Reading a Designed Interface One Substitution at a Time

The target is a DUF4406 domain-containing protein from Archaea, and its sequence, which may be one domain of the whole protein, is: MKSVFLAGSRKFFDDIEKSVLVLKNNNINVATAGKWDNTQEDSLESEKSALLRAFKEIDRSDIVYIYAVEGHIGKTVAMEIAYAYARKKELIALHEIEDFSAQALISKVIDISELVEYCK
The binder is a 92-residue minibinder, and its starting sequence is: NDDDADELLDFISAALIFLFSNNAKNNDDYDFDFEIDDDDLDFDFDFKPKKKVDPKKVKGLKKLVKELKKAAKDGDEEKVIDALLKIMFILR

Computed backbone of the complex, before any changes:
């Protein structure tokens, strides 16, 4: 059974929380960078802390899943993709990533229900 | 070991490419080139502004790339992450 780190922009927060519940309800281990409590810190220190938490969770996961509606990612998610690539994690996305360099590292484009079946 | 060094260089190369090319702000301000020296923890990253860019940004980015090269050579992952974050904040 495969474990998942679910990554995505905070603008998708509600959909990401629903997706976390779907995965958990199907007995799939899922982690995120932190608590989805609408923290809006925008300092170098808070971004570093968030990235380090994400990297620790990526290290413990088999799959990094990119929740990017219409392929939109920000620079923080881009950093998480770079780290997952370096750690040889399987990169899967909800939609094709708009940035072609990042999309080149994506092995599958599948929705959450398909991801559930893939992790079994 | 050499696998850890390769992983750190893979991270740096992917991150630099994404930061300089990934621009939700429609920012195509830089031409850049990345080369890895696969015999040690070293790489060459060159960039040039394509448009009028604040010279202080360019100077800051060049300084951070130098810091990144030293951190990579030292195998210091925390300093690599520090330098990349600072680059991200300049480019955002």
């Amino acid at each position: 059974m495969k474990s998942v780190f679910l990554a995505g922009s905070r603008k998708f927060f509600d959909d990401i929380e629903k997706s976390v519940l779907v995965l958990k309800n199907n007995n799939i281990n899922v982690a995120t960078a932190g608590k989805w409590d609408n923290t809006q810190e925008d300092s170098l220190e808070s971004e570093k802390s968030a990235l380090l938490r994400a990297f620790k969770e990526i290290d413990r996961s088999d799959i990094v899943y990119i929740y990017a509606v219409e392929g939109h990612i920000g620079k923080t998610v881009a950093m998480e993709i770079a780290y997952a690539y370096a750690r040889k994690k399987e990169l899967i996305a909800l939609h094709e990533i708009e940035d072609f360099s990042a999309q080149a590292l994506i092995s599958k484009v599948i929705d959450i229900s398909e991801l559930v079946e893939y992790c079994k | 070991n050499d696998d850890d060094a390769d992983e750190l260089l893979d991270f740096i190369s992917a991150a630099l490419i994404f930061l300089f090319s990934n621009n939700a702000k429609n920012n195509d301000d830089y031409d850049f080139d990345f080369e890895i020296d696969d015999d040690d923890l070293d790489f060459d990253f060159d960039f040039k502004p394509k448009k009028k860019v604040d010279p202080k940004k360019v100077k800051g980015l060049k300084k951070l790339v130098k810091e990144l090269k030293k951190a990579a050579k030292d195998g210091d992952e925390e300093k690599v992450i520090d330098a990349l974050l600072k680059i991200m904040f300049i480019l955002r």
Every structure, contact and outcome below was computed, with the effect of each sequence change inferred from how a structure prediction model judges the interface; nothing was measured.

What happens if N26, near the end of the binder's first helix, becomes aspartate, N26D? The modelled interface deteriorates, and the starting design remains the incumbent. Neither the old side chain nor the new one has a steady contact with the target, so the cause is not local. Elsewhere, the binder's D10 stops packing on the target's Y85, and the backbone of N22 loses its hydrogen bond to the target's K75. E78 gains packing on the target's K48. These shifts accompany the result without fully explaining it.

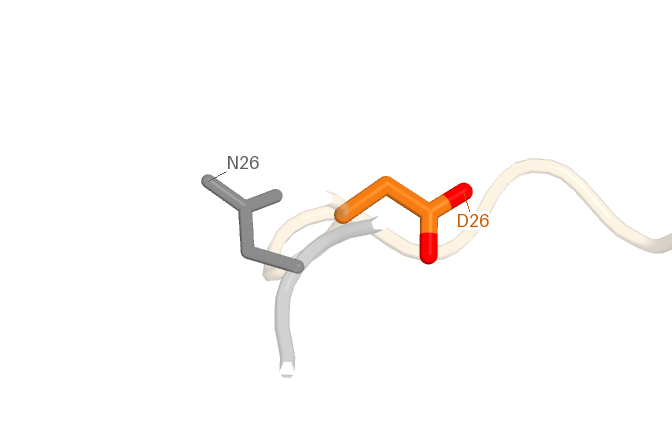
Close-up of N26D, with the old side chain in gray and the new one in orange; the target is shown in blue in these views, but none of its residues is close enough to be drawn here. The close-ups each come from a single predicted structure, whose polar contacts are dashed; the text goes by what most predictions agree on, which may be fewer bonds.

What if E77, in the binder's third helix, is shortened by one carbon to aspartate, E77D? This design is predicted to bind far worse, and the incumbent stands. E77 has only a marginal contact with the target's Y83, and D77 has none, probably because its side chain is shorter. So small a loss hardly accounts for so large a fall. The N22 backbone hydrogen bond to the target's K75 also goes, and the binder's K51 now sits near that same lysine, positive beside positive.

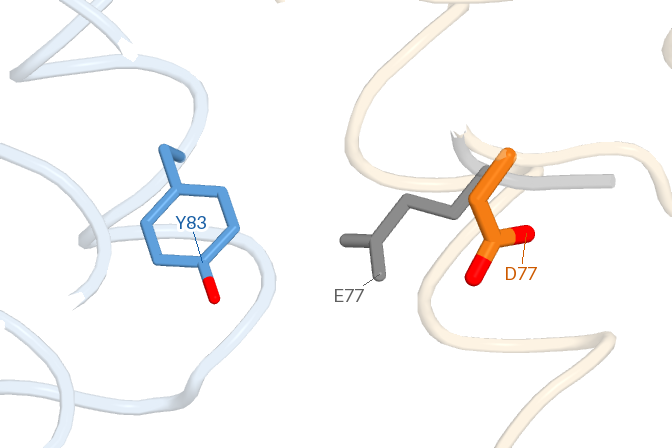
Close-up of E77D, with the target's Y83.

Now take D10, in the first helix, beside the target's Y85 and A86. What does removing its charge do, in D10N? The substitution is favored by the calculation, and the design carrying N10 becomes the new incumbent. Yet N10 packs on the same two target residues as D10 did, so the local contacts do not explain the gain. The visible change is elsewhere: the binder's S21 now forms a hydrogen bond with the target's D99, which may contribute.

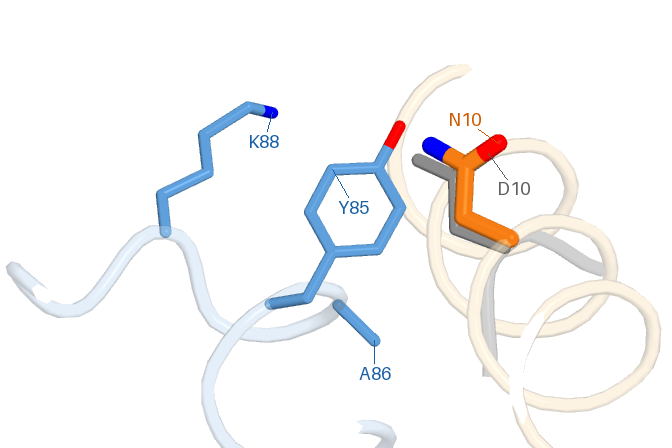
Close-up of D10N, with the target's Y85, A86 and K88.

Can three substitutions be made at once, one near the end of the first helix and two side by side in the third: N26D/L85V/K86E? The calculation strongly disfavors the combination, and the incumbent with N10 is kept. V85 still packs on the target's K48, but exchanges L51 for L44. E86 packs on the target's L44 just as K86 did. D26 touches nothing steadily, and N10 loses its packing on the target's Y85. Most local contacts survive, so they do not explain the size of the drop, and the trio cannot say which member is responsible. N26D was also unfavorable alone, though in the starting design.

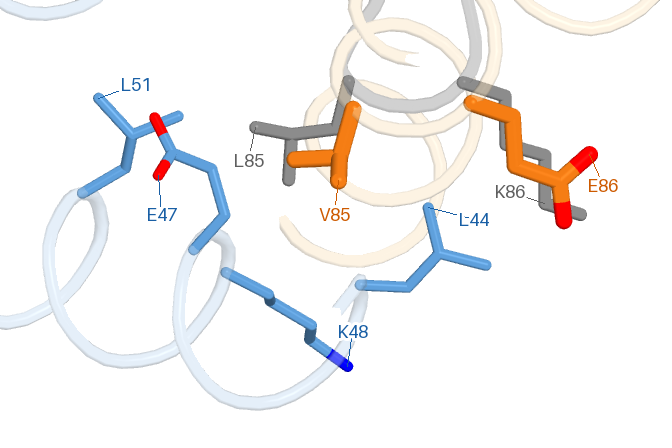
Close-up of L85V and K86E, with the target's L44, E47, K48 and L51.

Leucine and isoleucine have the same atoms, differently branched. Does the distinction matter at position 19 of the first helix, in L19I? It is expected to hurt badly, and the incumbent is unchanged. L19 packs on the target's K75 and M79; I19 holds neither steadily. Both side chains are equally greasy, so shape is a likelier cause than polarity. The disturbance spreads, too: the binder's F18 loses the target's L105, and S21 loses its hydrogen bond to D99. New packing by E7 on the target's A86 does not make up for this.

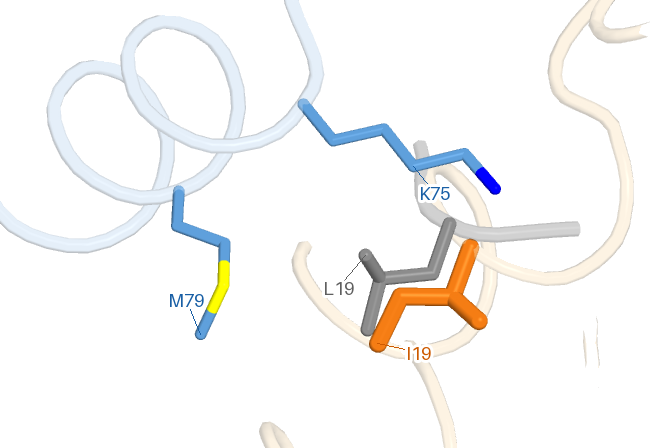
Close-up of L19I, with the target's K75 and M79.

How much can a single methyl group matter? A14, in the first helix, offers just that, and A14G removes it. The modelled interface deteriorates sharply, and the incumbent holds. A14 packs on the target's A82, while G14 hardly reaches it, as one would expect of a residue with no side chain. Other contacts slip as well: N10 from the target's Y85, F18 from L105, and S21 from its hydrogen bond with D99.

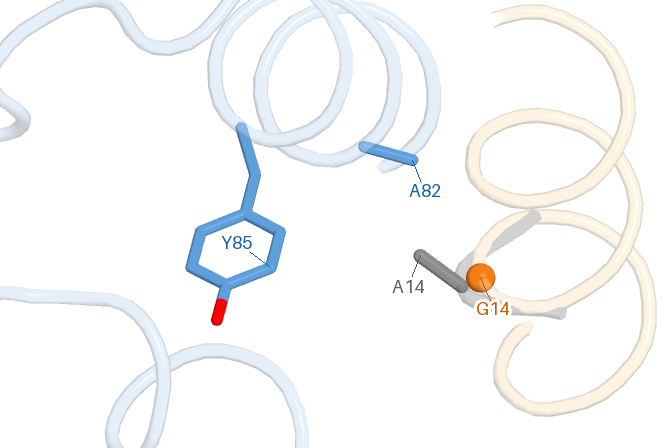
Close-up of A14G, with the target's A82 and Y85.

What if two leucines and an acid change character together, L19A/D82F/L84K, the first in helix one and the others in helix three? This design is predicted to bind far worse, and the incumbent is retained. In the incumbent, L19 packs on the target's K75 and M79, D82 forms a salt bridge with K48, and L84 packs on M79. With the substitutions, the model finds no placement it trusts. A plausible reason is the mismatch in character, including a charged lysine where a greasy leucine met methionine, but the three effects cannot be separated.

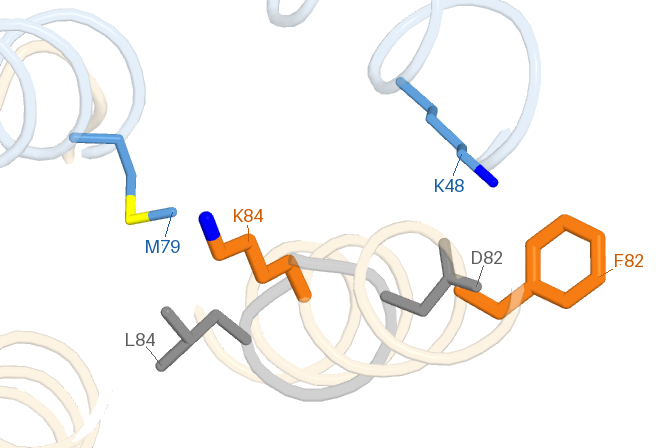
Close-up of D82F and L84K, laid onto the earlier design's pose, with the target's K48 and M79.

Near the end of the third helix, what becomes of the interface when F89 gives way to a small polar residue, F89T? A large loss is predicted, and the incumbent stays. F89 packs on the target's S43, L44 and E47; with T89 the model can no longer place the binder confidently. Here one substitution stands alone, so the loss belongs to it. Threonine has neither the bulk nor the aromatic ring of phenylalanine, which probably leaves the patch around L44 poorly covered.

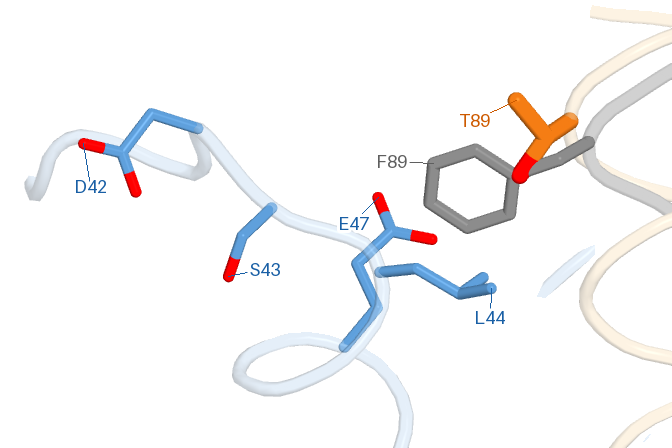
Close-up of F89T, with the target's D42, S43, L44 and E47.

Return to the pair L85V and K86E, this time joined by a change at position 22 of the first helix: N22I/L85V/K86E. What now? The combination is predicted to bind better, and it becomes the incumbent, with N10 still in place. N22 had no steady contact in the previous incumbent, whereas I22 packs on the target's I73 and D99. V85 again meets L44 and K48, and E86 again meets L44. Greasy I22 beside I73 is a sensible match, but the credit is not isolated. What can be said is that the same pair fared very differently, on the same incumbent, when its partner was N26D.

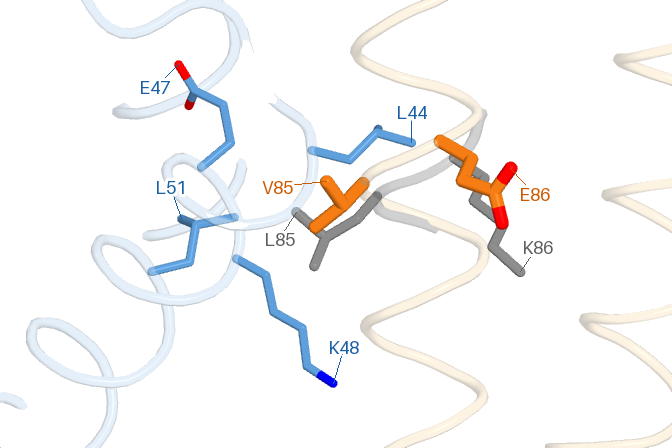
Close-up of L85V and K86E in the design that also carries N22I, with the target's L44, E47, K48 and L51.

What if three contact residues are exchanged for relatives or smaller stand-ins: F11L/K25S in the first helix, with D82E in the third? The calculation disfavors this heavily, and the incumbent remains. F11 packs on the target's F55, A82 and Y83, the K25 side chain hydrogen-bonds to the backbone of E98, and D82 forms a salt bridge with K48. None of these contacts can be read after the change, because the predicted pose is no longer reliable. Leucine lacks phenylalanine's aromatic ring, a possible factor, but the blame cannot be divided.

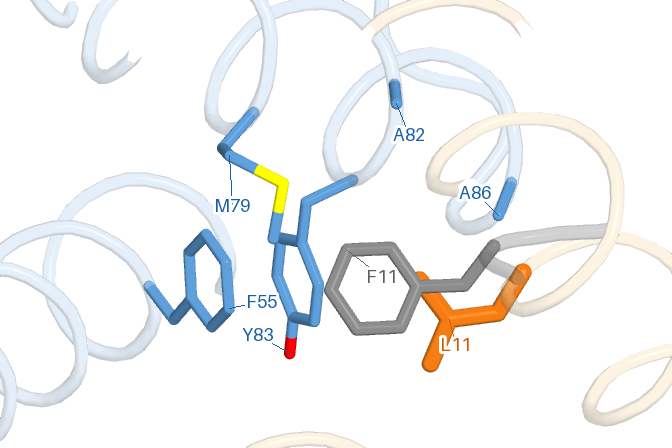
Close-up of F11L, with the target's F55, M79, A82, Y83 and A86.

Consider F18A/N23Y/E35K: two changes in the first helix and one in the strand that follows. What follows from them? The design is expected to bind far worse, and the incumbent is kept. F18 packs on six target residues, A78, I81, A82, S101, A102 and L105; A18 only grazes A78 and D99. Y23 touches K75 as lightly as N23 did, and position 35 has no steady contact either way. The loss of F18's bulk is the most visible change, and so the likeliest cause, though not a proven one. A new salt bridge from the binder's K25 to the target's E98 does not rescue the design.

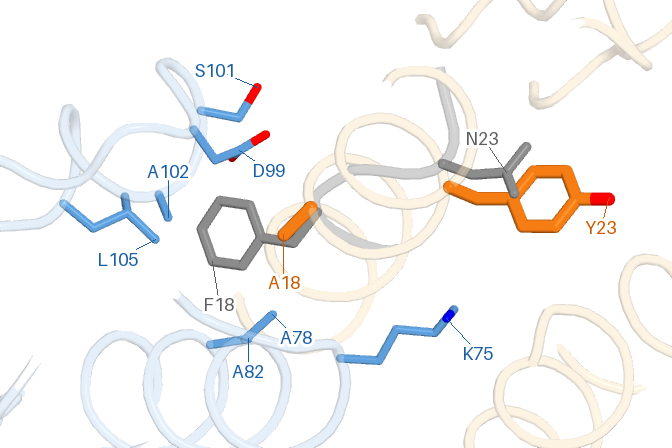
Close-up of F18A and N23Y, with the target's K75, A78, A82, D99, S101, A102 and L105.

Suppose every change swaps one greasy residue for another: I17L/L19F in the first helix and V85W in the third. Is greasiness enough? The modelled interface deteriorates severely, and the incumbent is unchanged. Before, I17 lightly touches the target's S101, L19 packs on K75 and M79, and V85 packs on L44 and K48. Afterward no dependable pose remains. Since polarity hardly changes, the size and shape of the new side chains are the natural suspects, but the design cannot tell us which one matters.

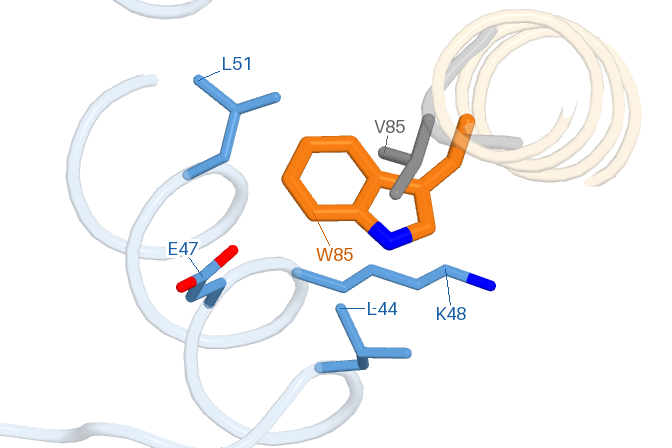
Close-up of V85W, with the target's L44, E47, K48 and L51.

What of three changes along the third helix, E77I/L84N/E86S? They are predicted to hurt greatly, and the incumbent stands. E77 forms a salt bridge with the target's R87, and uncharged I77 has no steady contact. N84 still packs on M79, as L84 did, though it is more polar. S86 scarcely reaches L44, on which E86 packs. The binder's A15 gains packing on M79. Lost charge pairing and added polarity are both possible reasons, and nothing here separates them.

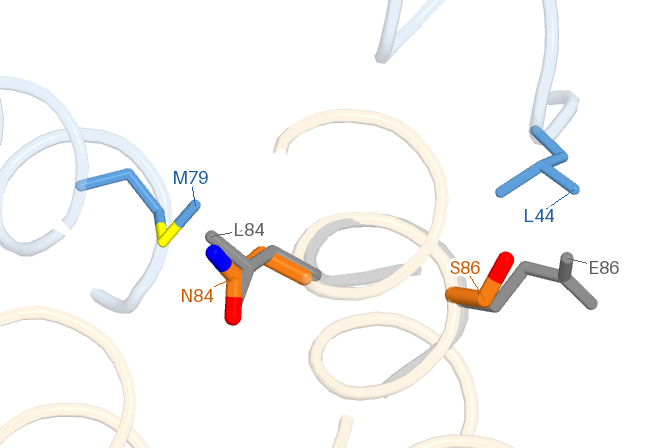
Close-up of L84N and E86S, with the target's L44 and M79.

Would more greasy surface on the first helix help, as in E7M/A15I/L19M? The calculation says no, by a wide margin, and the incumbent stays. M7 packs on the target's A86 and R87 but gives up E7's salt bridge with R87. I15 packs properly on M79 and A82, which A15 only brushes. M19, however, loses the steady contacts that L19 makes with K75 and M79. M88 gains M79, while N10 loses Y85 and F89 loses D42. New packing evidently does not guarantee a better prediction, and the loss at position 19 is one plausible reason.

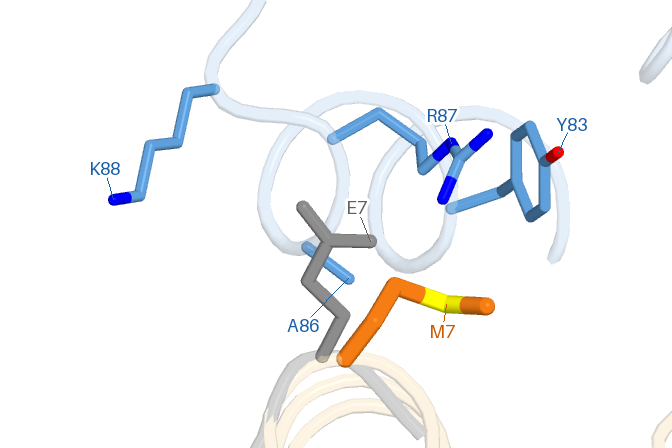
Close-up of E7M, with the target's Y83, A86, R87 and K88.

If asparagine came in at position 10 earlier, what happens when aspartate returns there, N10D? Practically nothing: the prediction is about level, and the incumbent keeps N10. D10 packs on the target's Y85 and A86, exactly as N10 does. The earlier advantage of asparagine therefore seems to depend on the rest of the sequence, which has since changed at positions 22, 85 and 86.

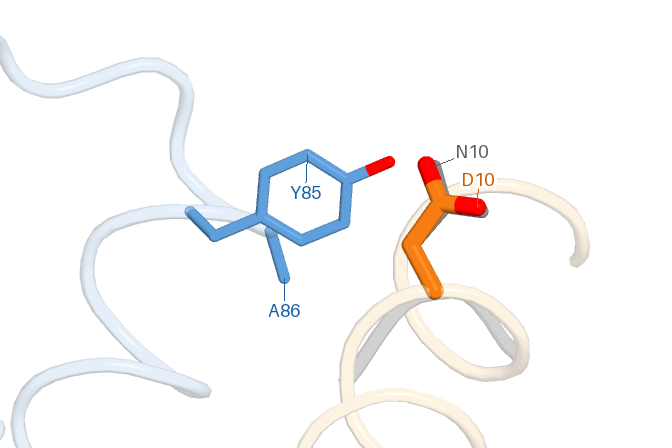
Close-up of N10D, with the target's Y85 and A86.

What if two phenylalanines become methionine and a leucine becomes tyrosine, F18M/L84Y/F89M? The design is predicted to bind far worse, and the incumbent is retained. F18 covers the target's A78, I81, A82, S101, A102 and L105; L84 packs on M79; F89 packs on D42, S43, L44 and E47. After the change, the model has no placement worth trusting. Methionine is greasy but not aromatic, which may matter at 18 and 89, although the trio leaves the shares unknown.

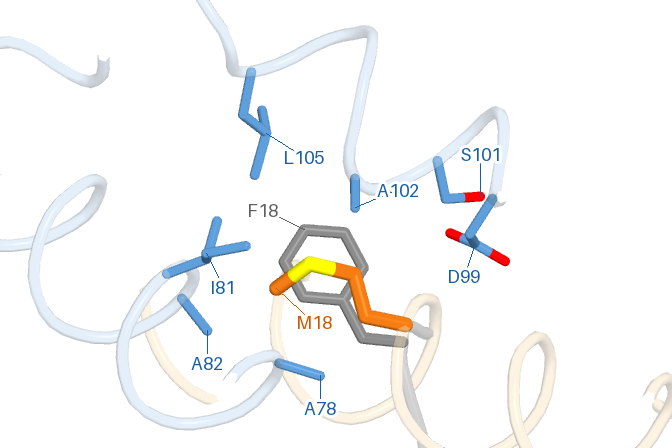
Close-up of F18M, with the target's A78, I81, A82, D99, S101, A102 and L105.

At the binder's last residue, in a loop, does it matter which positive side chain is present, R92K? Hardly: the calculation rates the two about equally, and the incumbent is left as it was. R92 forms a salt bridge with the target's D42, and so does K92. The shared positive charge probably explains the tie. The binder's K25 also gains a salt bridge with the target's E98, without a noticeable benefit.

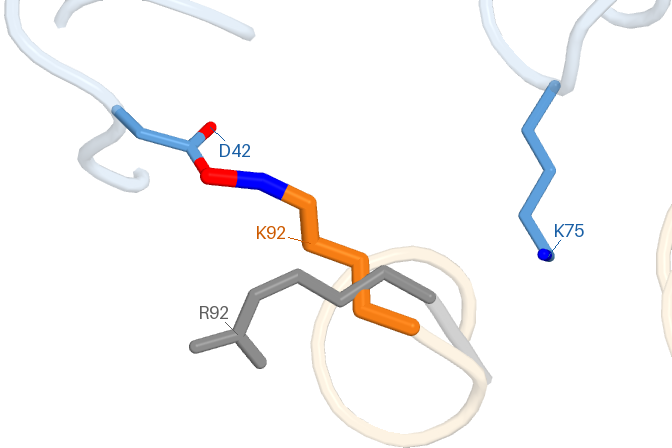
Close-up of R92K, with the target's D42 and K75.

What does L84, in the third helix, gain or lose when an aromatic ring replaces it, L84F? It is expected to lose a great deal, and the incumbent holds. L84 packs on the target's M79; with F84 the pose is no longer dependable. This is a single substitution, so the result can be assigned to it. Phenylalanine is also greasy, which makes its larger, flat ring the likelier problem.

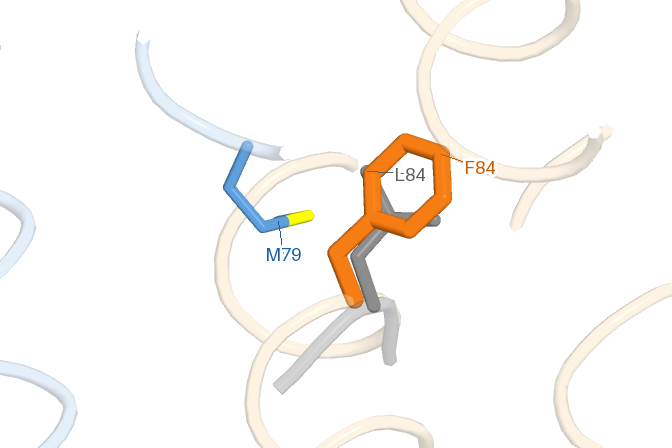
Close-up of L84F, with the target's M79.

Finally, can three acids go at once, E7A in the first helix with E77P/D82N in the third? The prediction barely moves, and the incumbent stays in place. E7 and E77 both form salt bridges with the target's R87; A7 only brushes A86, and P77 has no steady contact. D82's salt bridge with K48 gives way to a hydrogen bond and packing from N82 on the same lysine. That retained polar contact may help to limit the cost, and the charge pairs at R87 look less essential than they first appear.

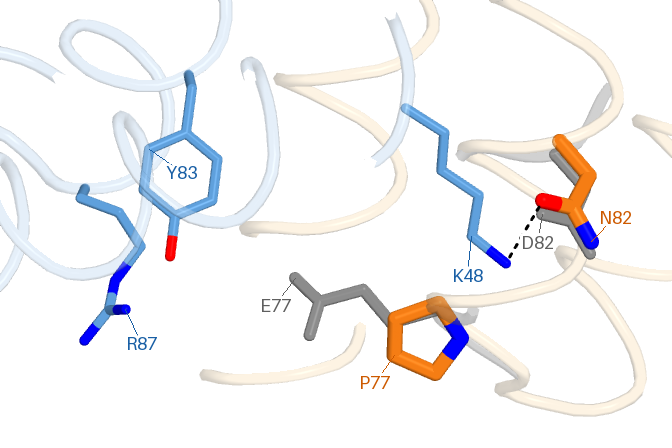
Close-up of E77P and D82N, with the target's K48, Y83 and R87.

The best design overall is therefore the one with D10N/N22I/L85V/K86E, predicted to bind far better than the start: NDDDADELLNFISAALIFLFSINAKNNDDYDFDFEIDDDDLDFDFDFKPKKKVDPKKVKGLKKLVKELKKAAKDGDEEKVIDALVEIMFILR

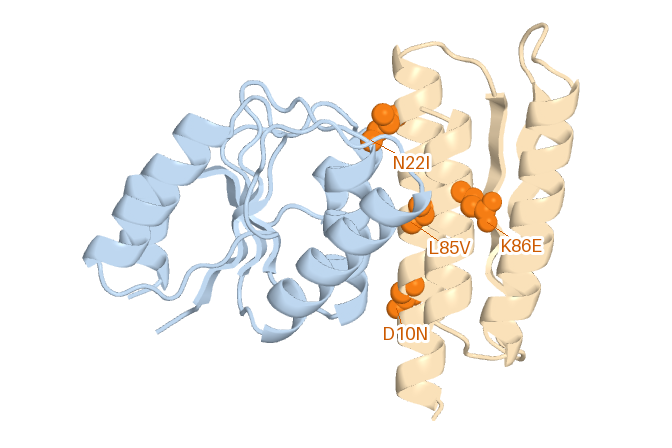
The whole final complex, with the target in pale blue, the binder in pale orange, and the side chains that differ from the start as orange spheres.

What, then, does this target want from a binder? The predictions favor a well-fitted greasy core on two helices. On the first, L19 should stay leucine against the target's K75 and M79, since isoleucine alone is costly, and A14 should keep its small methyl against A82. On the third, L84 should stay leucine against M79, and F89 should keep its large aromatic ring near L44. F11 and F18 also look worth keeping, for F55 and for the pocket from A78 to L105, but they were changed only in company, so that advice is less certain. I22 beside I73 looks useful with the same reservation.

Around this core, the predictions allow more freedom. Position 10 accepts asparagine or aspartate in the final setting, and position 92 needs only a positive charge to face D42. An acid at 82 suits K48, and asparagine seems tolerable there. Acids at 7 and 77 can pair with R87, yet losing both, along with the acid at 82, costs little in the final setting; E77D was costly in the starting design, so position 77 remains unsettled. Valine at 85 and glutamate at 86 work alongside I22, but their separate worth is unknown.

What should be avoided? Trimming or reshaping the core contacts, adding bulk at 84, and assuming that any greasy residue can replace another. N26D is also best left out, even though position 26 does not touch the target.